Researcher: The target is a nucleoside deaminase from Actinomycetes, possibly a single domain of it: MTDPARTDEYFLGLASEQARIGWEEGGVPIGAALVHDGEVLAVGRNRRVQMDSAIRHGETDCIERAGRLPAAVYRKSVLYTTLSPCFMCAGTALLYEIPRIVIGENRSFEMSESLLREHVNGQVDVPAGGQVKVPGPC

The starting binder is a nanobody: EVQLVESGGGLVQAGESLRLSCAASGSGSPFHFVGWYRQPPGKQREGVAAILSSGEILYAESVKGRFAISKANAKNTVYLQMNSLRPEDTAVYYCKVFYDRIEYWGQGTQVTVSS

In silico complex, binder last:
């Protein structure tokens, strides 16, 4: 299916939907989506409370639900997340060489964006609703 | 080191209203979210209302149209207006914020609604 409205804002909307579901479940409202060639491979949400888990952040939950994908698929993917990633989630994205990360907001938390920009031609974007003012390394 | 102090709980009759307040201190930046949760007797804690960093407001289906969340940025305070209260709204109500990867909770305030 080709949908000309499938933009960063659309895919961040899918991540936000996961954040809403997580909140309804009693968890922290953080969500993510993994997208390849305009197609959603997986969505995920922070499930630390729901599953009593130390590591189920939105991004890592999303990648776990995407499963064991070929490396070439990850290398052409974009990770959308509602909140700037911590070191764990950034490290996961770097391990699989995900080239682009789109962040809903980085005002309440920021840790790993410069690390992401330094590696694997990483592109870190915060769309119009949460403009990024941090200079990139490239 | 965000600290939250809730107030406004109490005993009321069904159909009445209460307004809960949550005063936050120790924060210098916007929260990722602020919200109210409740734990009914013998049940798990559940979300009631939240304001996300985007400005989006969420409500549990069971409270839509009866409860309203708001915030006063100048006072760093979050409110929950609870109208048309029902016995099933009886719970300990908790304020929560999420800031710098840490969840901060208030001590809780008891709301009891008798028929």
């Amino acid at each position: 299916m080709t949908d000309p409205a499938r933009t960063d804002e659309y895919f961040l909307g899918l991540a936000s939907e996961q954040a809403r579901i997580g909140w309804e479940e009693g968890g922290v409202p953080i969500g993510a989506a993994l997208v390849h060639d305009g197609e959603v491979l997986a969505v995920g949400r922070n499930r630390r409370v729901q599953m009593d888990s130390a590591i189920r952040h939105g991004e890592t939950d999303c990648i776990e639900r995407a499963g064991r994908l070929p490396a070439a698929v990850y290398r052409k993917s974009v990770l959308y997340t509602t909140l700037s990633p911590c070191f764990m989630c950034a490290g996961t994205a770097l391990l699989y060489e995900i080239p682009r990360i789109v962040i809903g907001e980085n005002r309440s938390f920021e840790m790993s964006e410069s690390l992401l920009r330094e590696h694997v031609n990483g592109q870190v974007d915060v769309p119009a609703g949460g403009q990024v003012k941090v200079p990139g390394p490239c | 080191e965000v600290q939250l102090v809730e107030s406004g709980g109490g005993l009321v009759q069904a159909g009445e209203s209460l307004r809960l307040s949550c005063a936050a201190s120790g924060s210098g930046s916007p929260f990722h979210f602020v919200g109210w949760y409740r734990q009914p007797p013998g049940k798990q804690r559940e979300g009631v209302a939240a304001i996300l960093s985007s400005g989006e407001i969420l409500y549990a289906e069971s409270v839509k149209g009866r409860f309203a969340i708001s915030k006063a940025n100048a006072k760093n305070t979050v409110y929950l207006q609870m109208n048309s209260l029902r016995p099933e709204d009886t719970a300990v109500y908790y304020c929560k914020v999420f800031y710098d990867r840490i969840e901060y909770w208030g001590q809780g305030t008891q709301v009891t609604v008798s028929s």

How does it sit on the target?

Modeller: Every structure and binding outcome here is a computed prediction, not a measurement. Numbering runs sequentially along each chain, without an antibody scheme.

The binder's CDR2 lies against a target helix, with Ala50 and Leu58 on the target's Trp23 and Glu56 in a salt bridge with its Arg20. Framework residue Tyr37 hydrogen-bonds to the same tryptophan. From CDR1, His32 and Phe33 meet the target loop at Pro29. CDR3 covers the target's Val28 and Ile30 and extends to its Ser108 and Phe109.

Researcher: What does Glu103Met in CDR3 do?

Modeller: Predicted affinity decreases sharply. Glu103 rests against the target's Val28, so a hydrophobic replacement might seem suitable, yet the mutant cannot be placed reliably on the target. The glutamate may support the loop's shape or charge balance, but its contact with valine doesn't explain so large a loss.

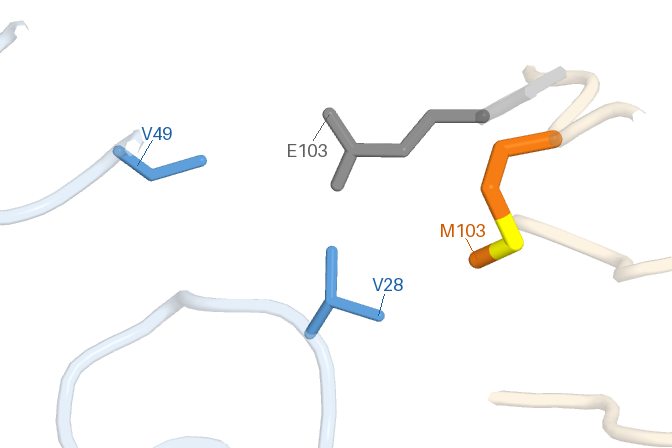
Glu103Met near the target's Val28 and Val49, with the old side chain in gray, the new one in orange and target residues in blue. Dashes in these pictures mark polar contacts in a single prediction; a bond that most other predictions lack is treated as absent in the text.

Researcher: What about Ser53Ala and Glu56Lys together in CDR2?

Modeller: This mutant ranks far worse than the start, and its position on the target is uncertain. Originally, Ser53 touches the target's Glu105 and Glu56 pairs with its Arg20. Lysine would put a positive charge beside that arginine, a plausible cause, though the two mutations aren't separated.

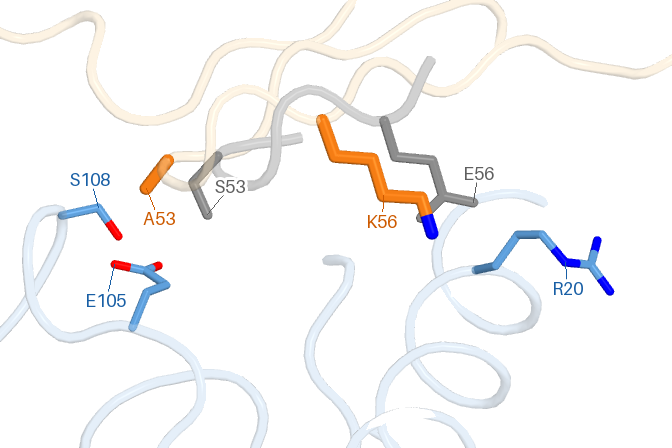
Ser53Ala and Glu56Lys with the target's Arg20, Glu105 and Ser108.

Researcher: And Glu103Pro?

Modeller: It is expected to be a much weaker binder than the start. Again there is no dependable pose to show what replaces the contact with the target's Val28. Proline restricts the backbone, but since flexible methionine also fares badly, losing the glutamate is the likelier common cause.

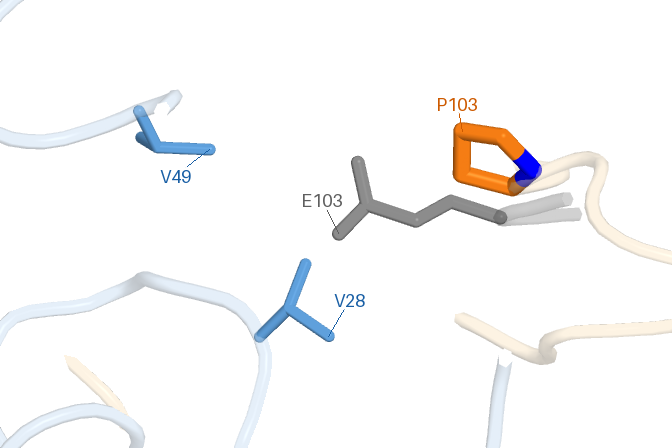
Glu103Pro beside the target's Val28 and Val49.

Researcher: How does Leu58Trp in CDR2 fare?

Modeller: The modelled interface improves, and this becomes the running best. Leucine touches the target's Arg20 and Trp23, while tryptophan keeps both and reaches Ala19 and Pro29. Its broad ring probably fills the space between helix and loop more fully. The binder's Phe33 and Tyr37 also settle against the target's Trp23, while its Leu52 leaves Pro29.

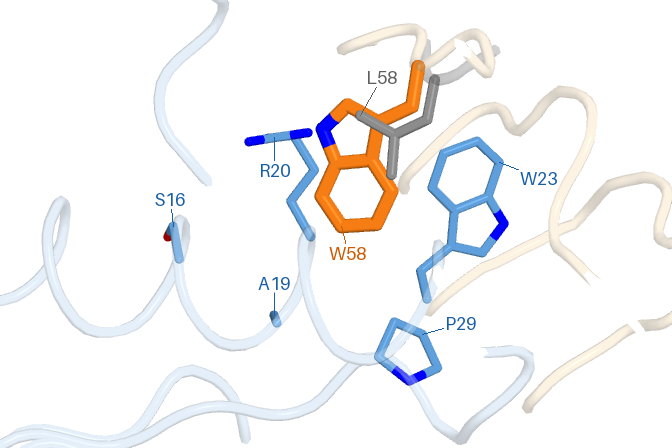
Leu58Trp among the target's Ala19, Arg20, Trp23 and Pro29.

Researcher: With Trp58 carried forward, what does Phe31Asn in CDR1 do?

Modeller: It ranks worse than the running best. Phe31 only grazes the target's Ser108, and asparagine finds no lasting partner. Its neighbours suffer: Pro30 leaves the target's Arg107, and His32 loses its hold on Leu83 and the Pro29 backbone. The binder's Gly47 gains backbone hydrogen bonds, but its Lys64 approaches the target's like-charged Arg20. The phenyl ring may therefore serve to hold CDR1 in shape.

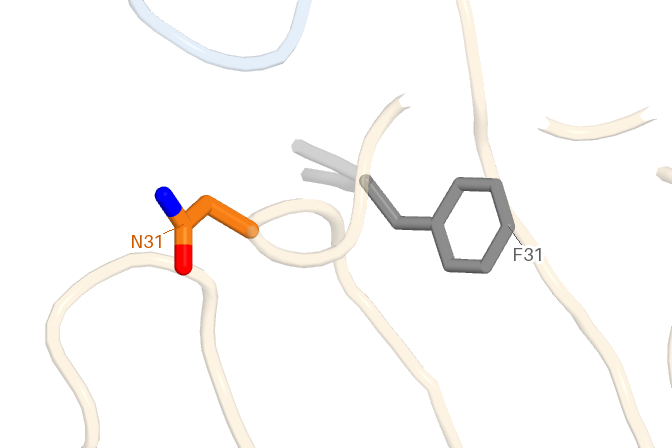
Phe31Asn, with the old binder laid onto the new pose and no target residue near enough to draw.

Researcher: And next door, His32Tyr?

Modeller: Predicted affinity is about unchanged, so the mutation isn't kept. Tyrosine retains histidine's hydrogen bond to the target's Pro29 backbone and its contact with Leu83. It trades the interactions with Glu105 for packing against Pro29 and Ile30 and a hydrogen bond to Thr82. The binder's Ser53 now bonds to Glu105, but contacts with the target's Arg107 and Ser108 fall away. Gains and losses appear to cancel.

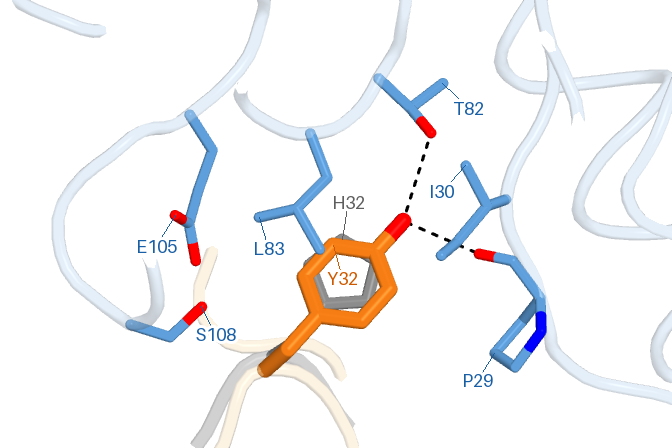
His32Tyr with the target's Pro29, Ile30, Thr82, Leu83 and Glu105.

Researcher: What happens with Ala50Phe in CDR2?

Modeller: The modelled interface deteriorates. Alanine sits against the target's Trp23. Phenylalanine reaches Pro29 too, but the binder shifts. Its His32 leaves the target's Pro29 backbone and Leu83 to bond with Arg107, and its Lys64 nears the positive Arg20. The ring seems too bulky for the existing arrangement.

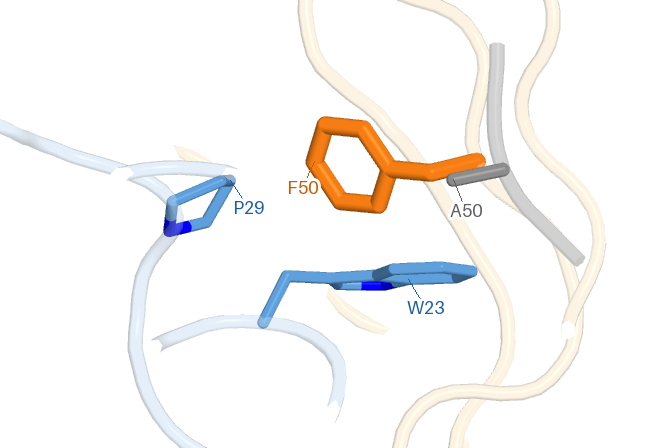
Ala50Phe beside the target's Trp23 and Pro29.

Researcher: How about Ser54Gly in the same loop?

Modeller: It ranks level with the running best, which stays. Serine touches the target's Gln131, whereas glycine only brushes Arg107. That suggests the serine side chain contributes little.

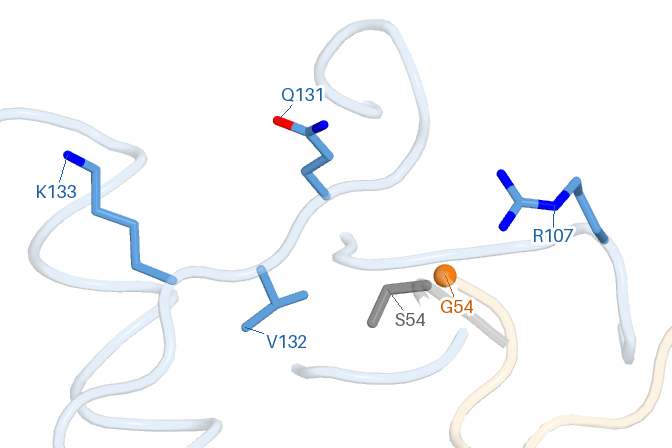
Ser54Gly with the target's Arg107, Gln131, Val132 and Lys133.

Researcher: What comes of Phe98Tyr in CDR3?

Modeller: The mutant is expected to bind about as well and isn't carried forward. Either ring lies against the target's Val28 and Ile30. These hydrophobic side chains presumably suit the ring itself, and the added hydroxyl gains no partner on the target.

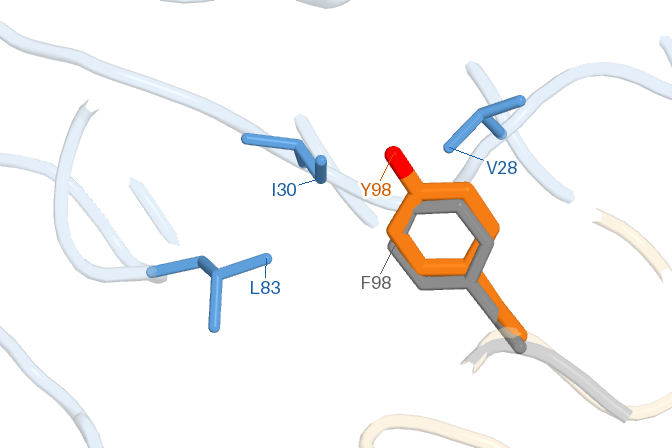
Phe98Tyr near the target's Val28, Ile30 and Leu83.

Researcher: And Asp100Asn, further along CDR3?

Modeller: Predicted affinity holds steady, and Asp100 stays. Both residues make a backbone-to-backbone hydrogen bond with the target's Ser108, which probably explains why the side chain's charge matters little. The binder's Pro30 loses contact with the target's Arg107 at no evident cost.

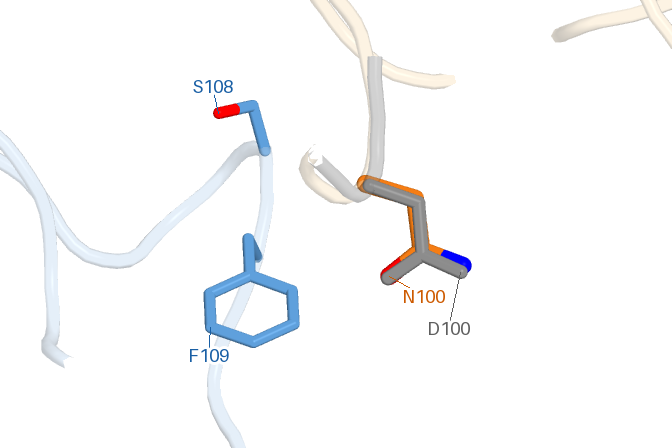
Asp100Asn beside the target's Ser108 and Phe109.

Researcher: What if His32Tyr is combined with Phe33Glu in CDR1?

Modeller: Predicted affinity increases, and both join Trp58 in the running best. Tyr32 again adds packing against the target's Pro29 and Ile30 and a bond to Thr82, this time staying in touch with Glu105. Phe33 lies against the target's Trp23 and Pro29, while glutamate keeps the proline contact and hydrogen-bonds to the tryptophan, presumably at its ring NH. Elsewhere, the binder's Ser53 gains a bond to Glu105 and its Tyr99 leaves Ser108.

Since His32Tyr alone is neutral, Phe33Glu makes the difference here, although it may need the tyrosine beside it.

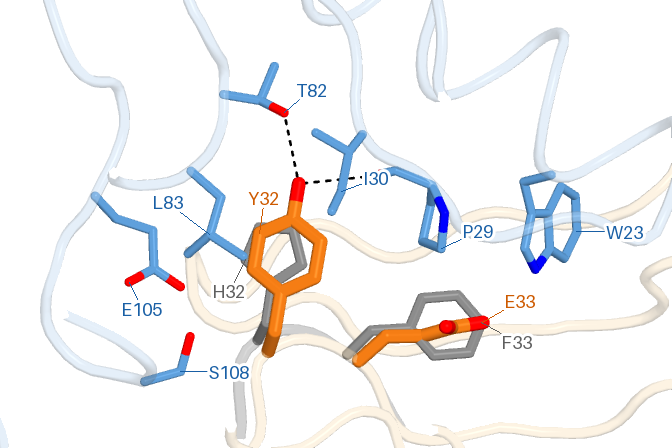
His32Tyr and Phe33Glu with the target's Trp23, Pro29, Ile30, Thr82, Leu83 and Glu105.

Researcher: On that background, what does Tyr59Phe in CDR2 do?

Modeller: The ranking hardly moves, so Tyr59 remains. With either residue, the hydrogen bond to the target's Arg20 comes from the backbone, so the hydroxyl looks dispensable. The binder's Tyr32 slips off the target's Glu105 without apparent penalty.

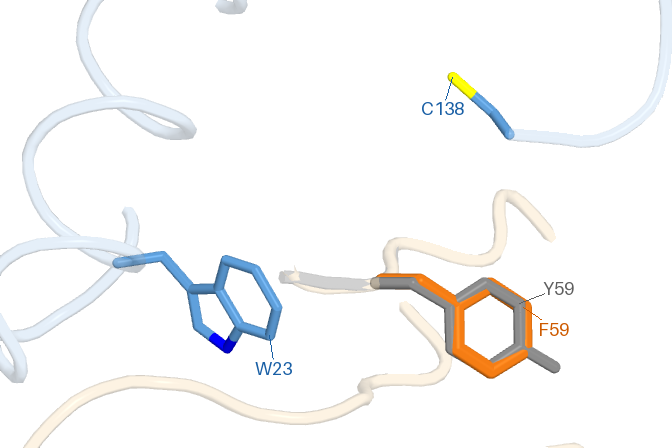
Tyr59Phe with the target's Trp23 and Cys138.

Researcher: And Trp58Asn?

Modeller: This is expected to be a weaker binder than the running best. Asparagine still touches the target's Arg20 and Trp23 but misses Ala19 and Pro29, and the binder's Tyr59 loses its backbone bond to Arg20. Leucine has the same limited reach, which supports the idea that this site rewards a large ring.

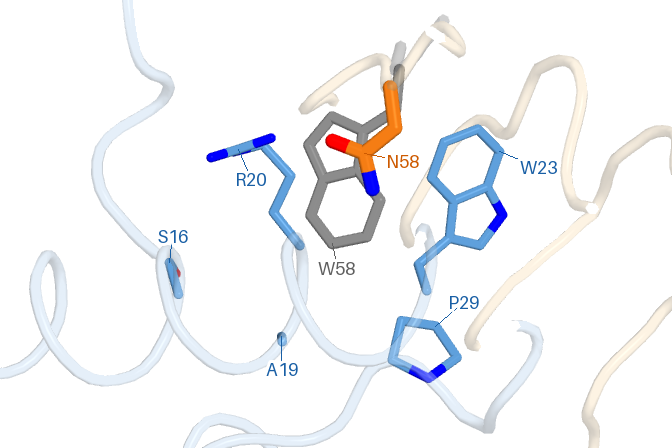
Trp58Asn among the target's Ala19, Arg20, Trp23 and Pro29.

Researcher: How do Ala50Tyr and Ser54Trp fare together in CDR2?

Modeller: The pair ranks worse. Tyr50 adds the target's Pro29 to alanine's contact with Trp23. Trp54 reaches the target's Glu105 and Pro135, where serine has no stable contact in this design. However, the binder's Tyr32 loses Pro29 and Ile30, and its Glu33 comes close to the negative Glu105. Crowding at position 50 would fit the Ala50Phe result, but Trp54 may share the blame.

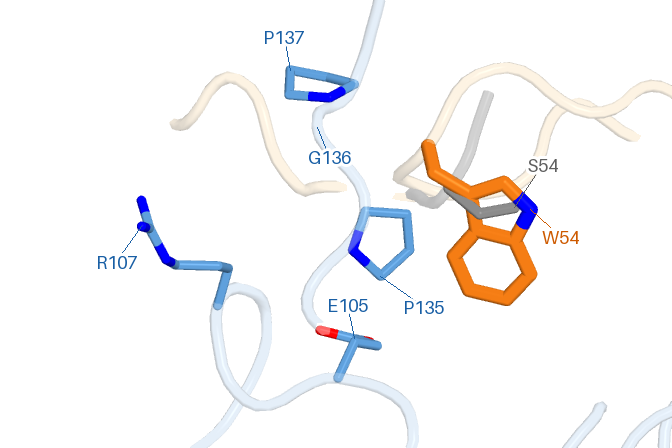
Ser54Trp near the target's Glu105, Arg107, Pro135, Gly136 and Pro137.

Researcher: What about Tyr32Phe in CDR1 with Asp100Lys in CDR3?

Modeller: The modelled interface is about as good, and neither is kept. Phe32 gives up the hydrogen bonds to the target's Thr82 and Pro29 backbone but still nestles against Pro29, Ile30, Leu83 and Glu105. Residue 100 only skims the target's Ser108 and Phe109 with either charge. Ring packing may matter more at position 32 than those bonds, unless the two mutations offset each other.

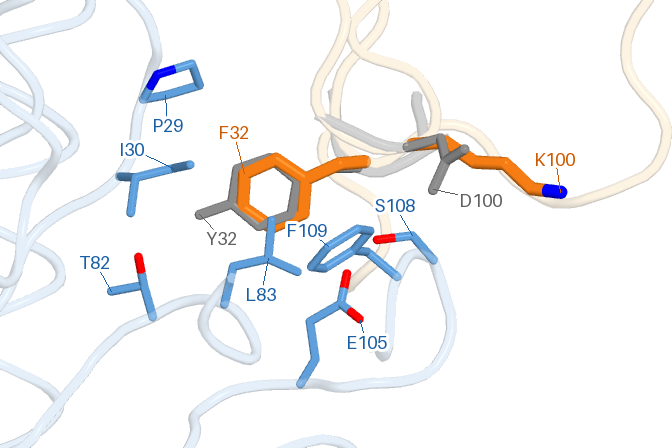
Tyr32Phe and Asp100Lys with the target's Pro29, Ile30, Thr82, Leu83, Ser108 and Phe109.

Researcher: And Arg101Tyr in CDR3?

Modeller: The modelled interface improves, making this the running best. Arginine hydrogen-bonds to the target's His57 and Ser84 backbone and leans on Phe109. Tyrosine loses the Ser84 bond, keeps the His57 bond and Phe109 contact, and adds a bond to Asn46 plus packing against Ile30, His57 and Leu83. The binder's Tyr99 also regains the target's Ser108. A ring with a polar tip seems well matched to this partly hydrophobic, partly polar site.

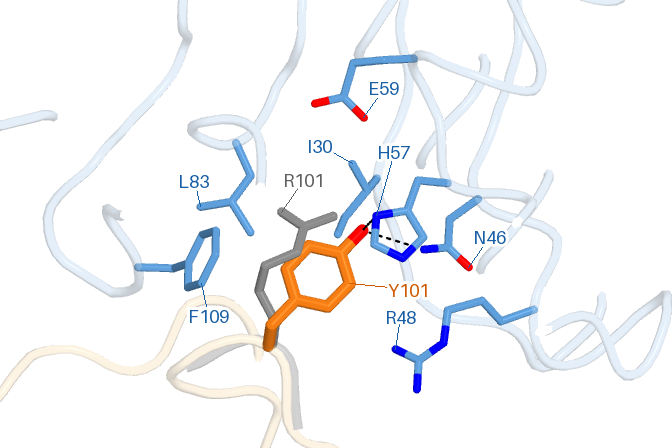
Arg101Tyr among the target's Ile30, Asn46, His57, Leu83 and Phe109.

Researcher: Which design is best overall?

Modeller: The one carrying His32Tyr, Phe33Glu, Leu58Trp and Arg101Tyr. It ranks far better than the start, though its interface is predicted with only moderate confidence. Its sequence is: EVQLVESGGGLVQAGESLRLSCAASGSGSPFYEVGWYRQPPGKQREGVAAILSSGEIWYAESVKGRFAISKANAKNTVYLQMNSLRPEDTAVYYCKVFYDYIEYWGQGTQVTVSS

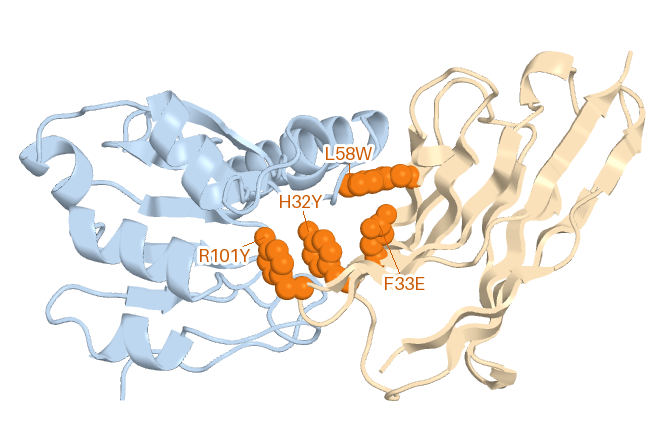
The whole final complex, with the target in pale blue, the binder in pale orange and side chains that differ from the start as orange spheres.

Researcher: So what does this target want from a binder?

Modeller: The predictions favor aromatic rings across the interface. Tryptophan at binder position 58 spans the target's helix and Pro29, and tyrosine at 101 combines packing with hydrogen bonds to the target's Asn46 and His57. At 32 and 98, either tyrosine or phenylalanine appears to suit the target's stretch from Val28 to Ile30. Alongside Tyr32, glutamate is favored at 33 as a partner for the target's Trp23.

They also favor keeping the binder's Phe31, Glu103 and the Ser53 and Glu56 pair, with a small side chain at 50. Positions 54, 59 and 100 tolerate glycine, phenylalanine and asparagine respectively, without gain. The things to avoid appear to be bulk at 50, a smaller residue at 58, like charges near the target's Arg20 or Glu105, and new contacts that dislodge binder residue 32 from its place beside the target's Pro29.